Mutations in a helical minibinder against Staphylococcus CMP-binding-factor 1

The binder covered a patch of strands and loops on Staphylococcus CMP-binding-factor 1, a surface that mixed aromatic, polar and positively charged side chains. All structures and changes in binding came from computational prediction, and none was measured at the bench.

Target sequence: MRNIENLNPGDSVDHFFLVHKATQGVTAQGKDYMTLHLQDKSGEIEAKFWTATKNDMATIKPEEIVHVKGDIINYRGNKQMKVNQIRLATTEDQLKTEQFVDGALYHRQKYKKRFLIIC

Starting binder sequence: SRERRRRMRELVRELRALLKQLRKAKDEDDFIMLEQQIQDLLKELKELMGDDPEFRRAYDEIARALQEVRRRRQ

Predicted complex (target, then binder):
């Protein structure tokens, strides 16, 4: 499994990430796309899904684990991922969220969620 | 200022390089990506260039080239 910190422009990915942030954008020509912030324990990378469908935008949300096929590029001195294919992980993939986050950060986020639900 | 003009020259160089890549692009997602990157840099150039005729001409040239590439793709 190749960690985000070890990815370089020219590399391809074909494995799982945690979605930290998912937003919609519109190109100058009116085409919808997604910007994702994908993470693992080593870091976070900004990803663009230029051919995202309405279903993709409705289903790919923060805190979901996704399987991604994509390419790493250099854009203005920063590495970025171009998403070719993406899907939600399923129970058959046997993955847990803590595999993709720093232990201290994950515990803090988990406690905030539980606290907000009770309140 | 000297810093602003340096930035604008860098933007023009980057824009011309992206146009070269766009002309070679075969995949839909690569074309969409490169076109949006060019639009982002054109917006930044427009914000910086004011009335400067050198950079206005460069902006118009690049914007026209982008339209031509789009037309040829159809």
């Amino acid at each position: 499994m190749r960690n985000i910190e070890n990815l370089n422009p020219g590399d391809s990915v074909d494995h799982f990430f945690l979605v930290h942030k998912a937003t919609q954008g519109v190109t100058a020509q009116g085409k919808d796309y997604m910007t994702l912030h994908l993470q693992d324990k080593s870091g976070e990378i900004e990803a663009k899904f230029w051919t995202a469908t309405k279903n993709d935008m409705a289903t790919i949300k923060p805190e979901e684990i996704v399987h991604v096929k994509g390419d790493i590029i250099n854009y203005r001195g920063n590495k970025q991922m171009k998403v070719n294919q993406i899907r939600l992980a399923t129970t058959e993939d046997q993955l847990k969220t803590e595999q993709f986050v720093d232990g201290a950060l994950y515990h803090r986020q988990k406690y905030k969620k539980r606290f907000l639900i009770i309140c | 200022s000297r810093e602003r003009r340096r930035r604008m020259r860098e933007l023009v160089r980057e824009l011309r390089a992206l146009l070269k890549q766009l002309r070679k692009a075969k995949d839909e997602d690569d074309f969409i990506m490169l076109e949006q990157q060019i639009q982002d840099l054109l917006k930044e150039l427009k914000e910086l260039m004011g009335d400067d005729p050198e950079f206005r001409r460069a902006y118009d040239e690049i914007a026209r080239a982008l339209q031509e590439v789009r037309r040829r793709r159809q």

The target's strands contributed Thr27, Lys31, Ile73, Tyr75, Gln80, Lys82 and Asn84 to the site, and its loops contributed Ala28, Gln29, Trp50, Thr51 and Arg76. The binder had three helices and 74 residues. Each round mutated the current lead, initially the starting binder, and was compared with it.

Round 1. L41K+E44Q changed two helix 2 residues facing target Arg76: Leu41 had packed against it and Glu44 had formed a salt bridge with it. The variant ranked far worse and was dropped. It could not be placed reliably on the target. Adding a positive charge and removing a negative one beside an arginine probably created repulsion, although the mutations were not tested separately.

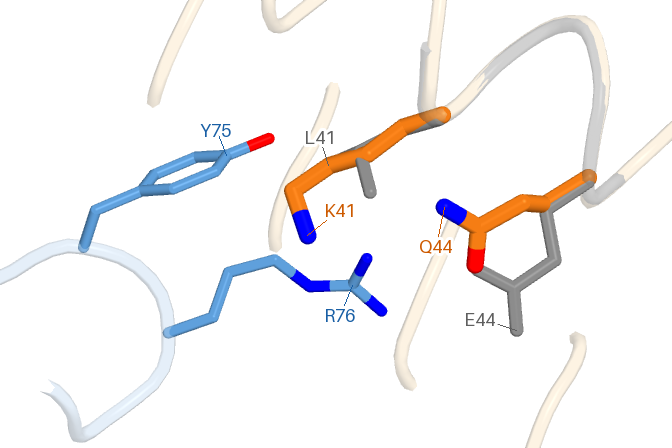
L41K+E44Q laid onto the earlier design's pose near target Tyr75 and Arg76, with old side chains gray, new ones orange and target residues blue. In every panel, a dashed line is a polar contact in that particular model; the discussion ignores those that don't recur across predictions.

Round 2. Q37M replaced a helix 2 glutamine that lay against target Tyr75. Computed binding was essentially unchanged, and Gln37 stayed. Methionine rested on the same ring, suggesting that side chains of similar length could serve here whether polar or not.

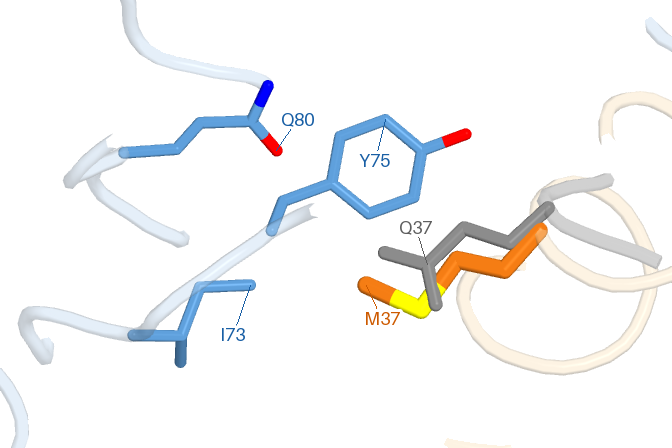
Q37M with target Ile73, Tyr75 and Gln80.

Round 3. E28P altered a helix 2 glutamate that only grazed target Thr51. The predicted effect was negative, and the mutation was discarded. Pro28 made no lasting contact with the target. So little contact was lost that the cause may have been the missing negative charge or proline's constraint on the backbone.

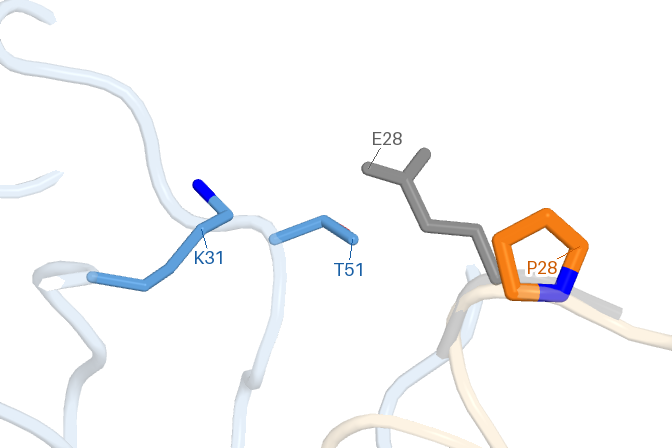
E28P with target Lys31 and Thr51.

Round 4. Q39H exchanged the helix 2 glutamine that packed against target Ala28. The modelled interaction got stronger, and this variant became the current lead. His39 kept the same partner, and its flat, rigid ring may have covered the small alanine more effectively.

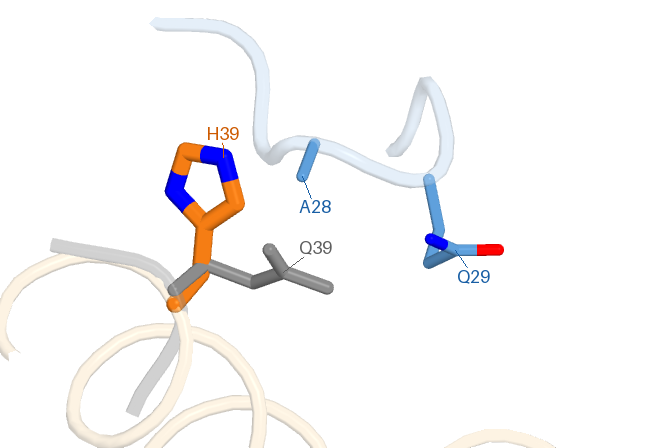
Q39H with target Ala28 and Gln29.

Round 5. L41I changed the leucine resting against target Arg76 to its isomer. It ranked better and was carried forward. Ile41 also packed on the arginine, so branching nearer the backbone perhaps gave a closer fit to the nonpolar stem of that side chain.

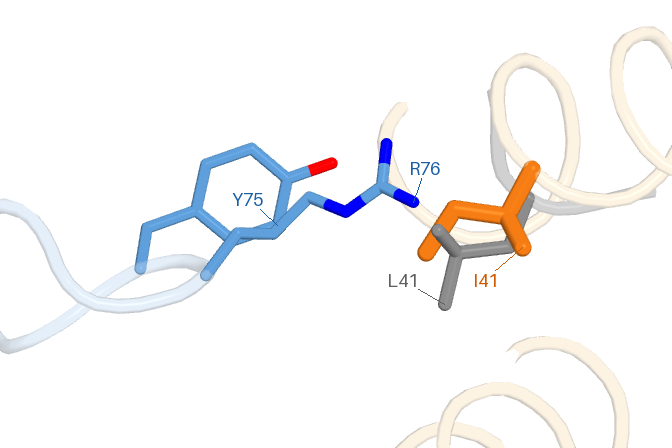
L41I with target Tyr75 and Arg76.

Round 6. R70I replaced the helix 3 arginine that lay along target Gln29. Computed binding went down, so Arg70 was retained. The isoleucine scarcely reached Gln29, probably because the shorter side chain spanned the gap poorly in this design.

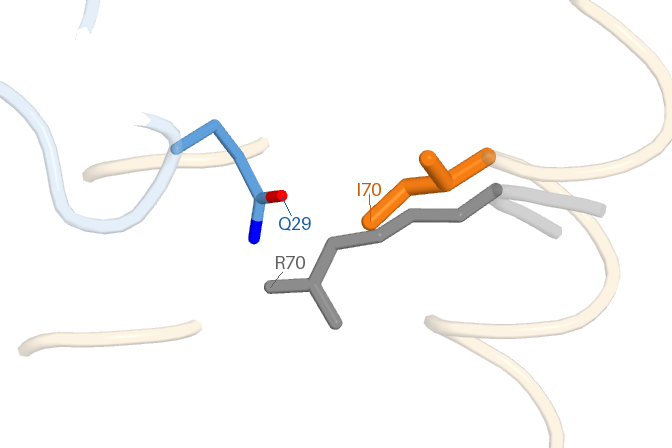
R70I with target Gln29.

Round 7. D29E+E44D lengthened one helix 2 acid and shortened another. Asp29 had packed against target Lys82 and formed a salt bridge with it, while Glu44 had paired with target Arg76. The combination was computed to be unfavorable and was set aside. Asp44 kept its salt bridge, whereas Glu29 lay against target Thr51 and Lys82 without forming one. That loss was a plausible cause, though neither mutation was isolated.

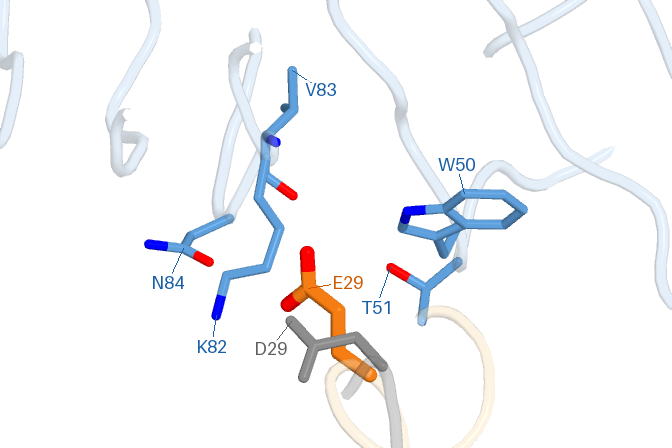
D29E with target Trp50, Thr51, Lys82 and Asn84.

Round 8. D30E+I32Q changed a helix 2 aspartate paired with target Lys82 and a nearby isoleucine packed on target Lys31 and Trp50. The predicted effect was strongly negative, and the current lead stood. Glu30 had no stable partner, and Gln32 only brushed Lys31 and Trp50. A new salt bridge from binder Glu28 to target Lys31 apparently could not offset the combined loss of charge pairing and hydrophobic packing.

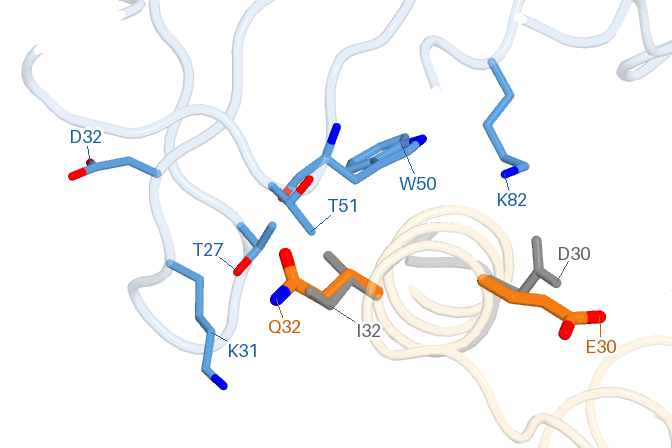
I32Q and D30E with target Lys31, Trp50 and Lys82.

Round 9. Q36E put a charge on a helix 2 residue that packed against target Thr27 and Trp50 and hydrogen-bonded to the backbone of target Ala28. The ranking hardly moved, and Gln36 was kept. Glutamate reproduced these contacts, so the shared shape and ability to accept a hydrogen bond seemed to matter more than charge.

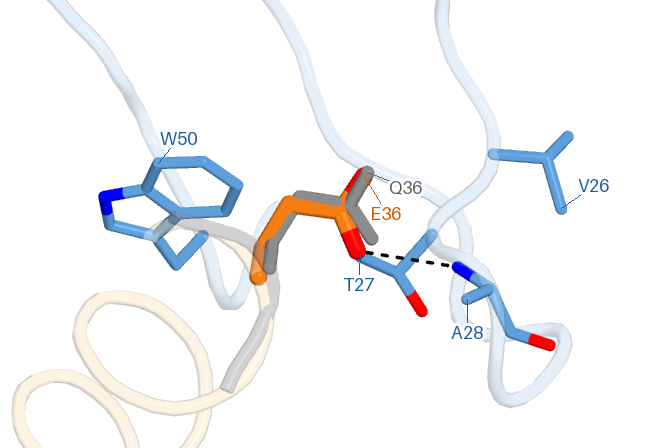
Q36E with target Thr27, Ala28 and Trp50.

Round 10. R7Q+M33L+R70Y altered all three helices. Arg7 had sat near the like charge of target Arg76, Met33 had packed against target Trp50, Ile73 and Lys82, and Arg70 had touched target Gln29. The modelled interaction became much weaker, and all three mutations were dropped. No dependable binding pose emerged. Removing a like charge seemed unlikely to hurt, leaving branched Leu33 or bulky Tyr70 as unconfirmed suspects.

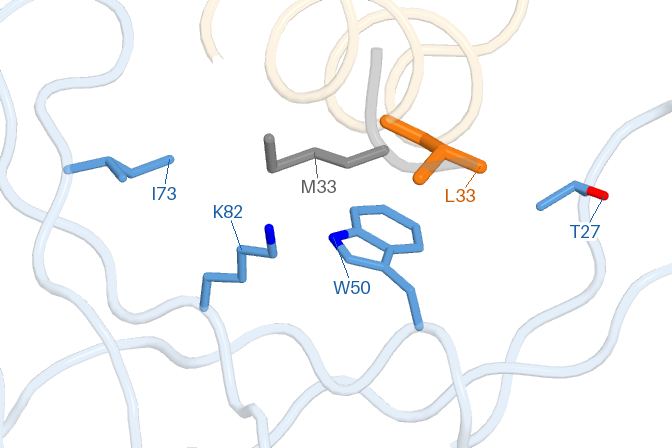
M33L with target Thr27, Trp50, Ile73 and Lys82.

Round 11. Q36E+R70I combined mutations at the glutamine contacting target Thr27, Ala28 and Trp50 and the arginine contacting target Gln29. The variant ranked worse and was not kept. Glu36 preserved its contacts, but Ile70 made none consistently, and binder Glu35 gained a hydrogen bond to Gln29. Rounds 6 and 9 pointed to R70I as the likelier cause.

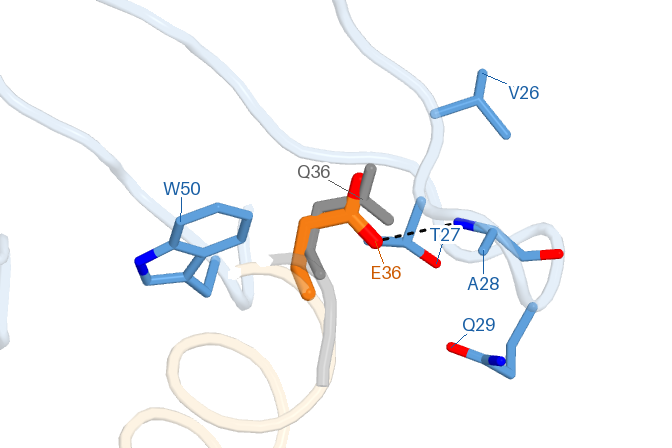
Q36E with target Thr27, Ala28, Gln29 and Trp50.

Round 12. M33A shortened the helix 2 methionine that lay against target Trp50, Ile73 and Lys82. Computed binding fell sharply, and Met33 remained. Alanine still touched Trp50 but reached neither Ile73 nor Lys82. The long, flexible methionine probably filled a space among these residues that a methyl group left empty.

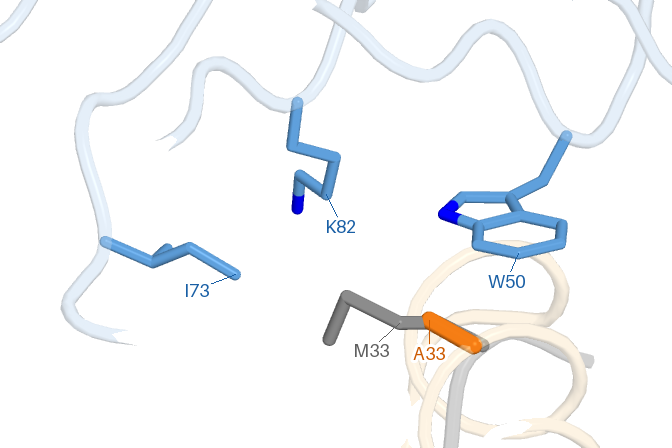
M33A with target Trp50, Ile73 and Lys82.

Round 13. L11D+E35S replaced a helix 1 leucine at the edge of target Arg76 and a helix 2 glutamate in marginal contact with target Gln29. The predicted effect was positive, making this the current lead. Asp11 formed a salt bridge with Arg76, while Ser35 had no regular target contact. The new polar interaction offered an explanation, but the two contributions were not separated.

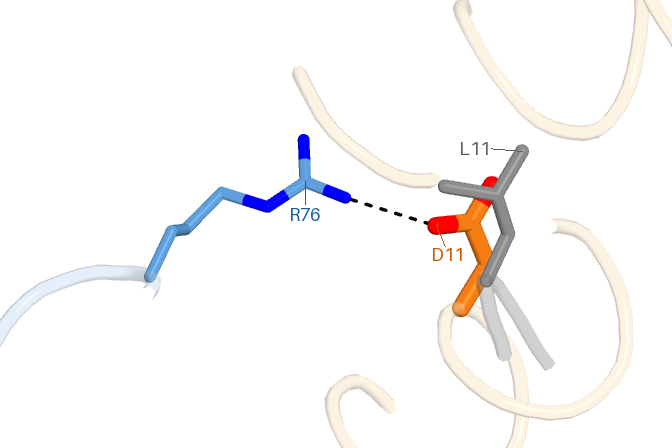
L11D with target Arg76.

Round 14. D11N removed the charge from the aspartate now paired with target Arg76. The modelled interaction was about as strong as before, and Asp11 stayed. Asparagine hydrogen-bonded to the arginine, suggesting that a short polar partner was enough here.

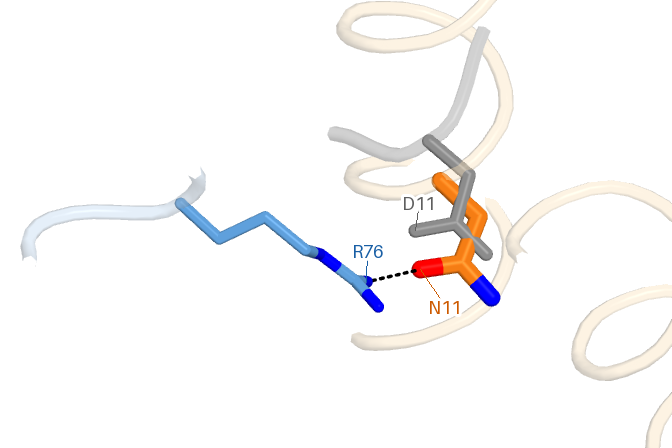
D11N with target Arg76.

Round 15. E14A truncated a helix 1 glutamate that also formed a salt bridge with target Arg76. The change was computed to be unfavorable and was discarded. Ala14 made only slight contact with the arginine, presumably because it offered neither the reach nor the charge to engage it.

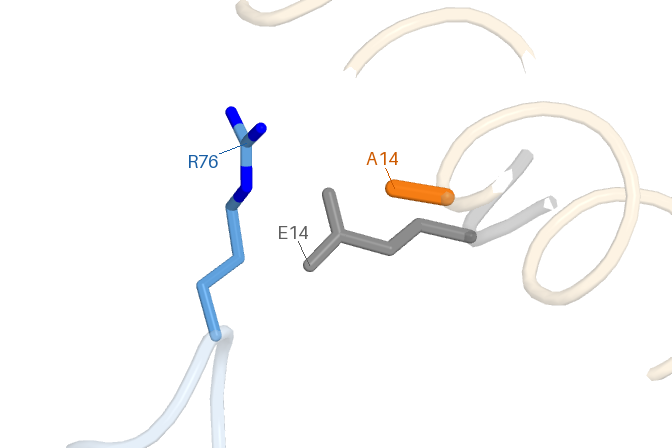
E14A with target Arg76.

Round 16. E14L+M33I+E44K replaced both glutamates paired with target Arg76, along with the methionine against target Trp50, Ile73 and Lys82. The variant ranked far worse, leaving the current lead in place. Its position on the target was uncertain. Lost salt bridges, a lysine near the arginine and a poor fit of branched Ile33 could each have contributed.

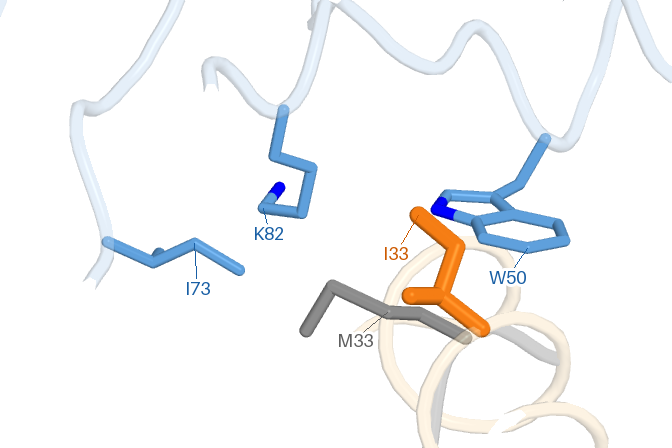
M33I laid onto the earlier design's pose, with target Trp50, Ile73 and Lys82.

Round 17. R70Q exchanged the arginine against target Gln29 for a neutral polar residue. The predicted effect was negligible, and the mutation was not adopted. Gln70 packed on Gln29 and hydrogen-bonded to it, while binder Met33 lost contact with target Ile73. A positive charge therefore seemed unnecessary at position 70.

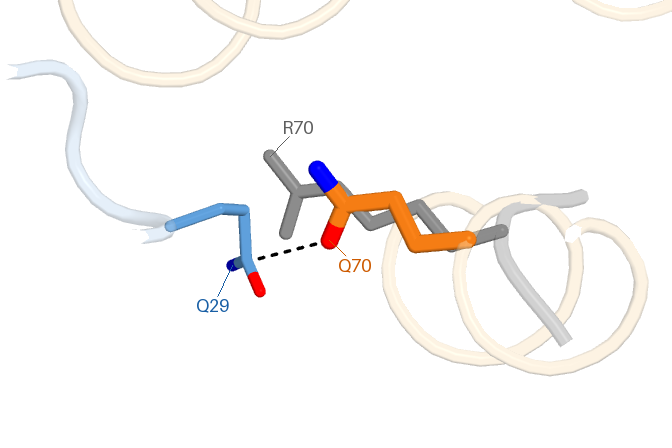
R70Q with target Gln29.

Round 18. H39N replaced the histidine resting on target Ala28 with a smaller amide. The modelled interaction got weaker, so His39 was retained. Asn39 still touched Ala28, and binder Met33 again lost target Ile73. That loss had also accompanied the neutral round 17, so poorer coverage of the alanine seemed the better explanation.

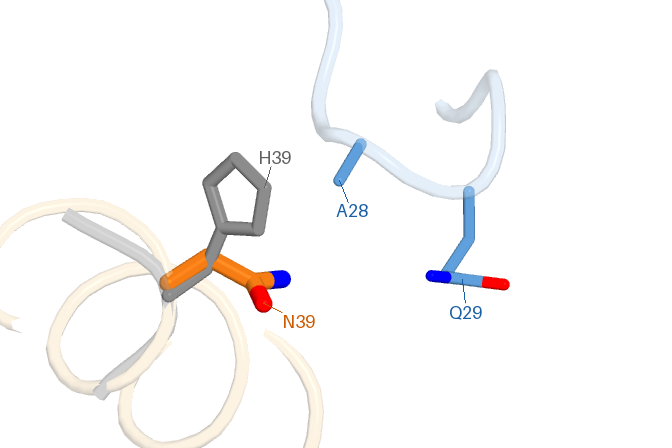
H39N with target Ala28 and Gln29.

Round 19. E14D+D27K+R70I changed the glutamate paired with target Arg76, a loop aspartate with no consistent target contact, and the arginine against target Gln29. Computed binding went up, and the variant became the current lead. Asp14 kept the salt bridge, Lys27 found no steady partner, and Ile70 now packed against Gln29, unlike in rounds 6 and 11. The effect of R70I may thus have depended on the surrounding sequence, but the contacts did not explain the gain or assign it to any one mutation.

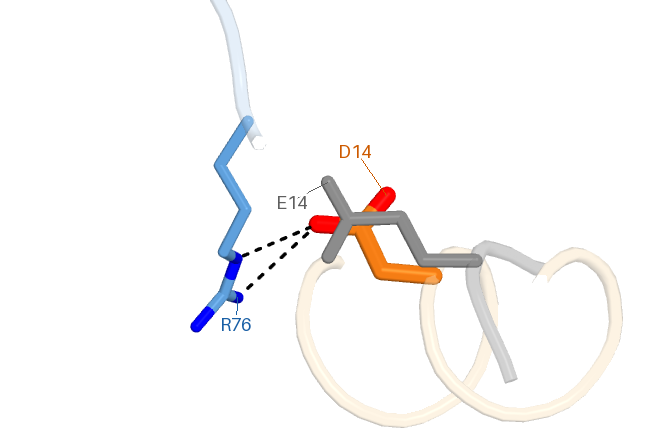
E14D with target Arg76.

The round 19 design was the best overall. It carried L11D+E14D+D27K+E35S+Q39H+L41I+R70I, ranked far better than the starting binder and had a confidently predicted interface.

Final binder sequence: SRERRRRMREDVRDLRALLKQLRKAKKEDDFIMLSQQIHDILKELKELMGDDPEFRRAYDEIARALQEVIRRRQ

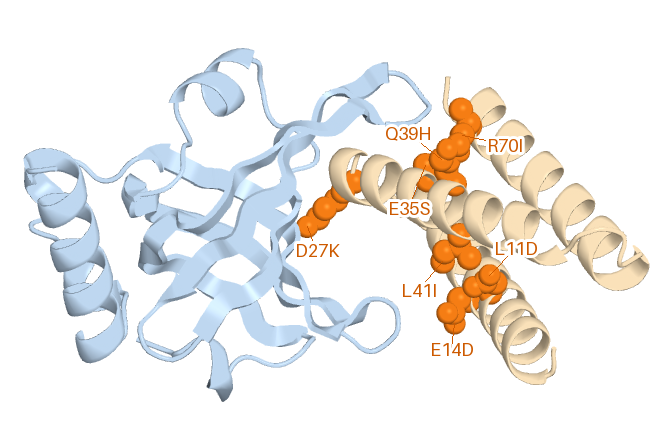
The final complex, with the target pale blue, the binder pale orange and side chains that differ from the start shown as orange spheres.

Overall, the predictions favored a hydrophobic center on binder helix 2, with Met33 against target Trp50, Ile73 and Lys82, and Ile32 against target Lys31 and Trp50. Alanine at position 33 was strongly disfavored, as were combinations containing leucine or isoleucine there, or glutamine at 32. Binder position 36 accepted glutamine or glutamate beside target Thr27, Ala28 and Trp50, and position 37 accepted glutamine or methionine on target Tyr75. Histidine at 39 suited target Ala28 better than either amide. Binder position 70, facing target Gln29, took arginine or glutamine, while isoleucine succeeded only in the final combination.

Around this center, the predictions favored complementing the target's positive charges. Binder Asp29 and Asp30 paired with target Lys82, and variants that lengthened either ranked worse. Target Arg76 was best served by an acid at binder position 14, aspartate or asparagine at 11, and isoleucine packing from 41. Binder Glu44 was retained, although its salt bridge was not among the final contacts. The changes to avoid, by these predictions, were proline at binder position 28, shortening Met33, and combinations that removed acids and added lysine near target Arg76.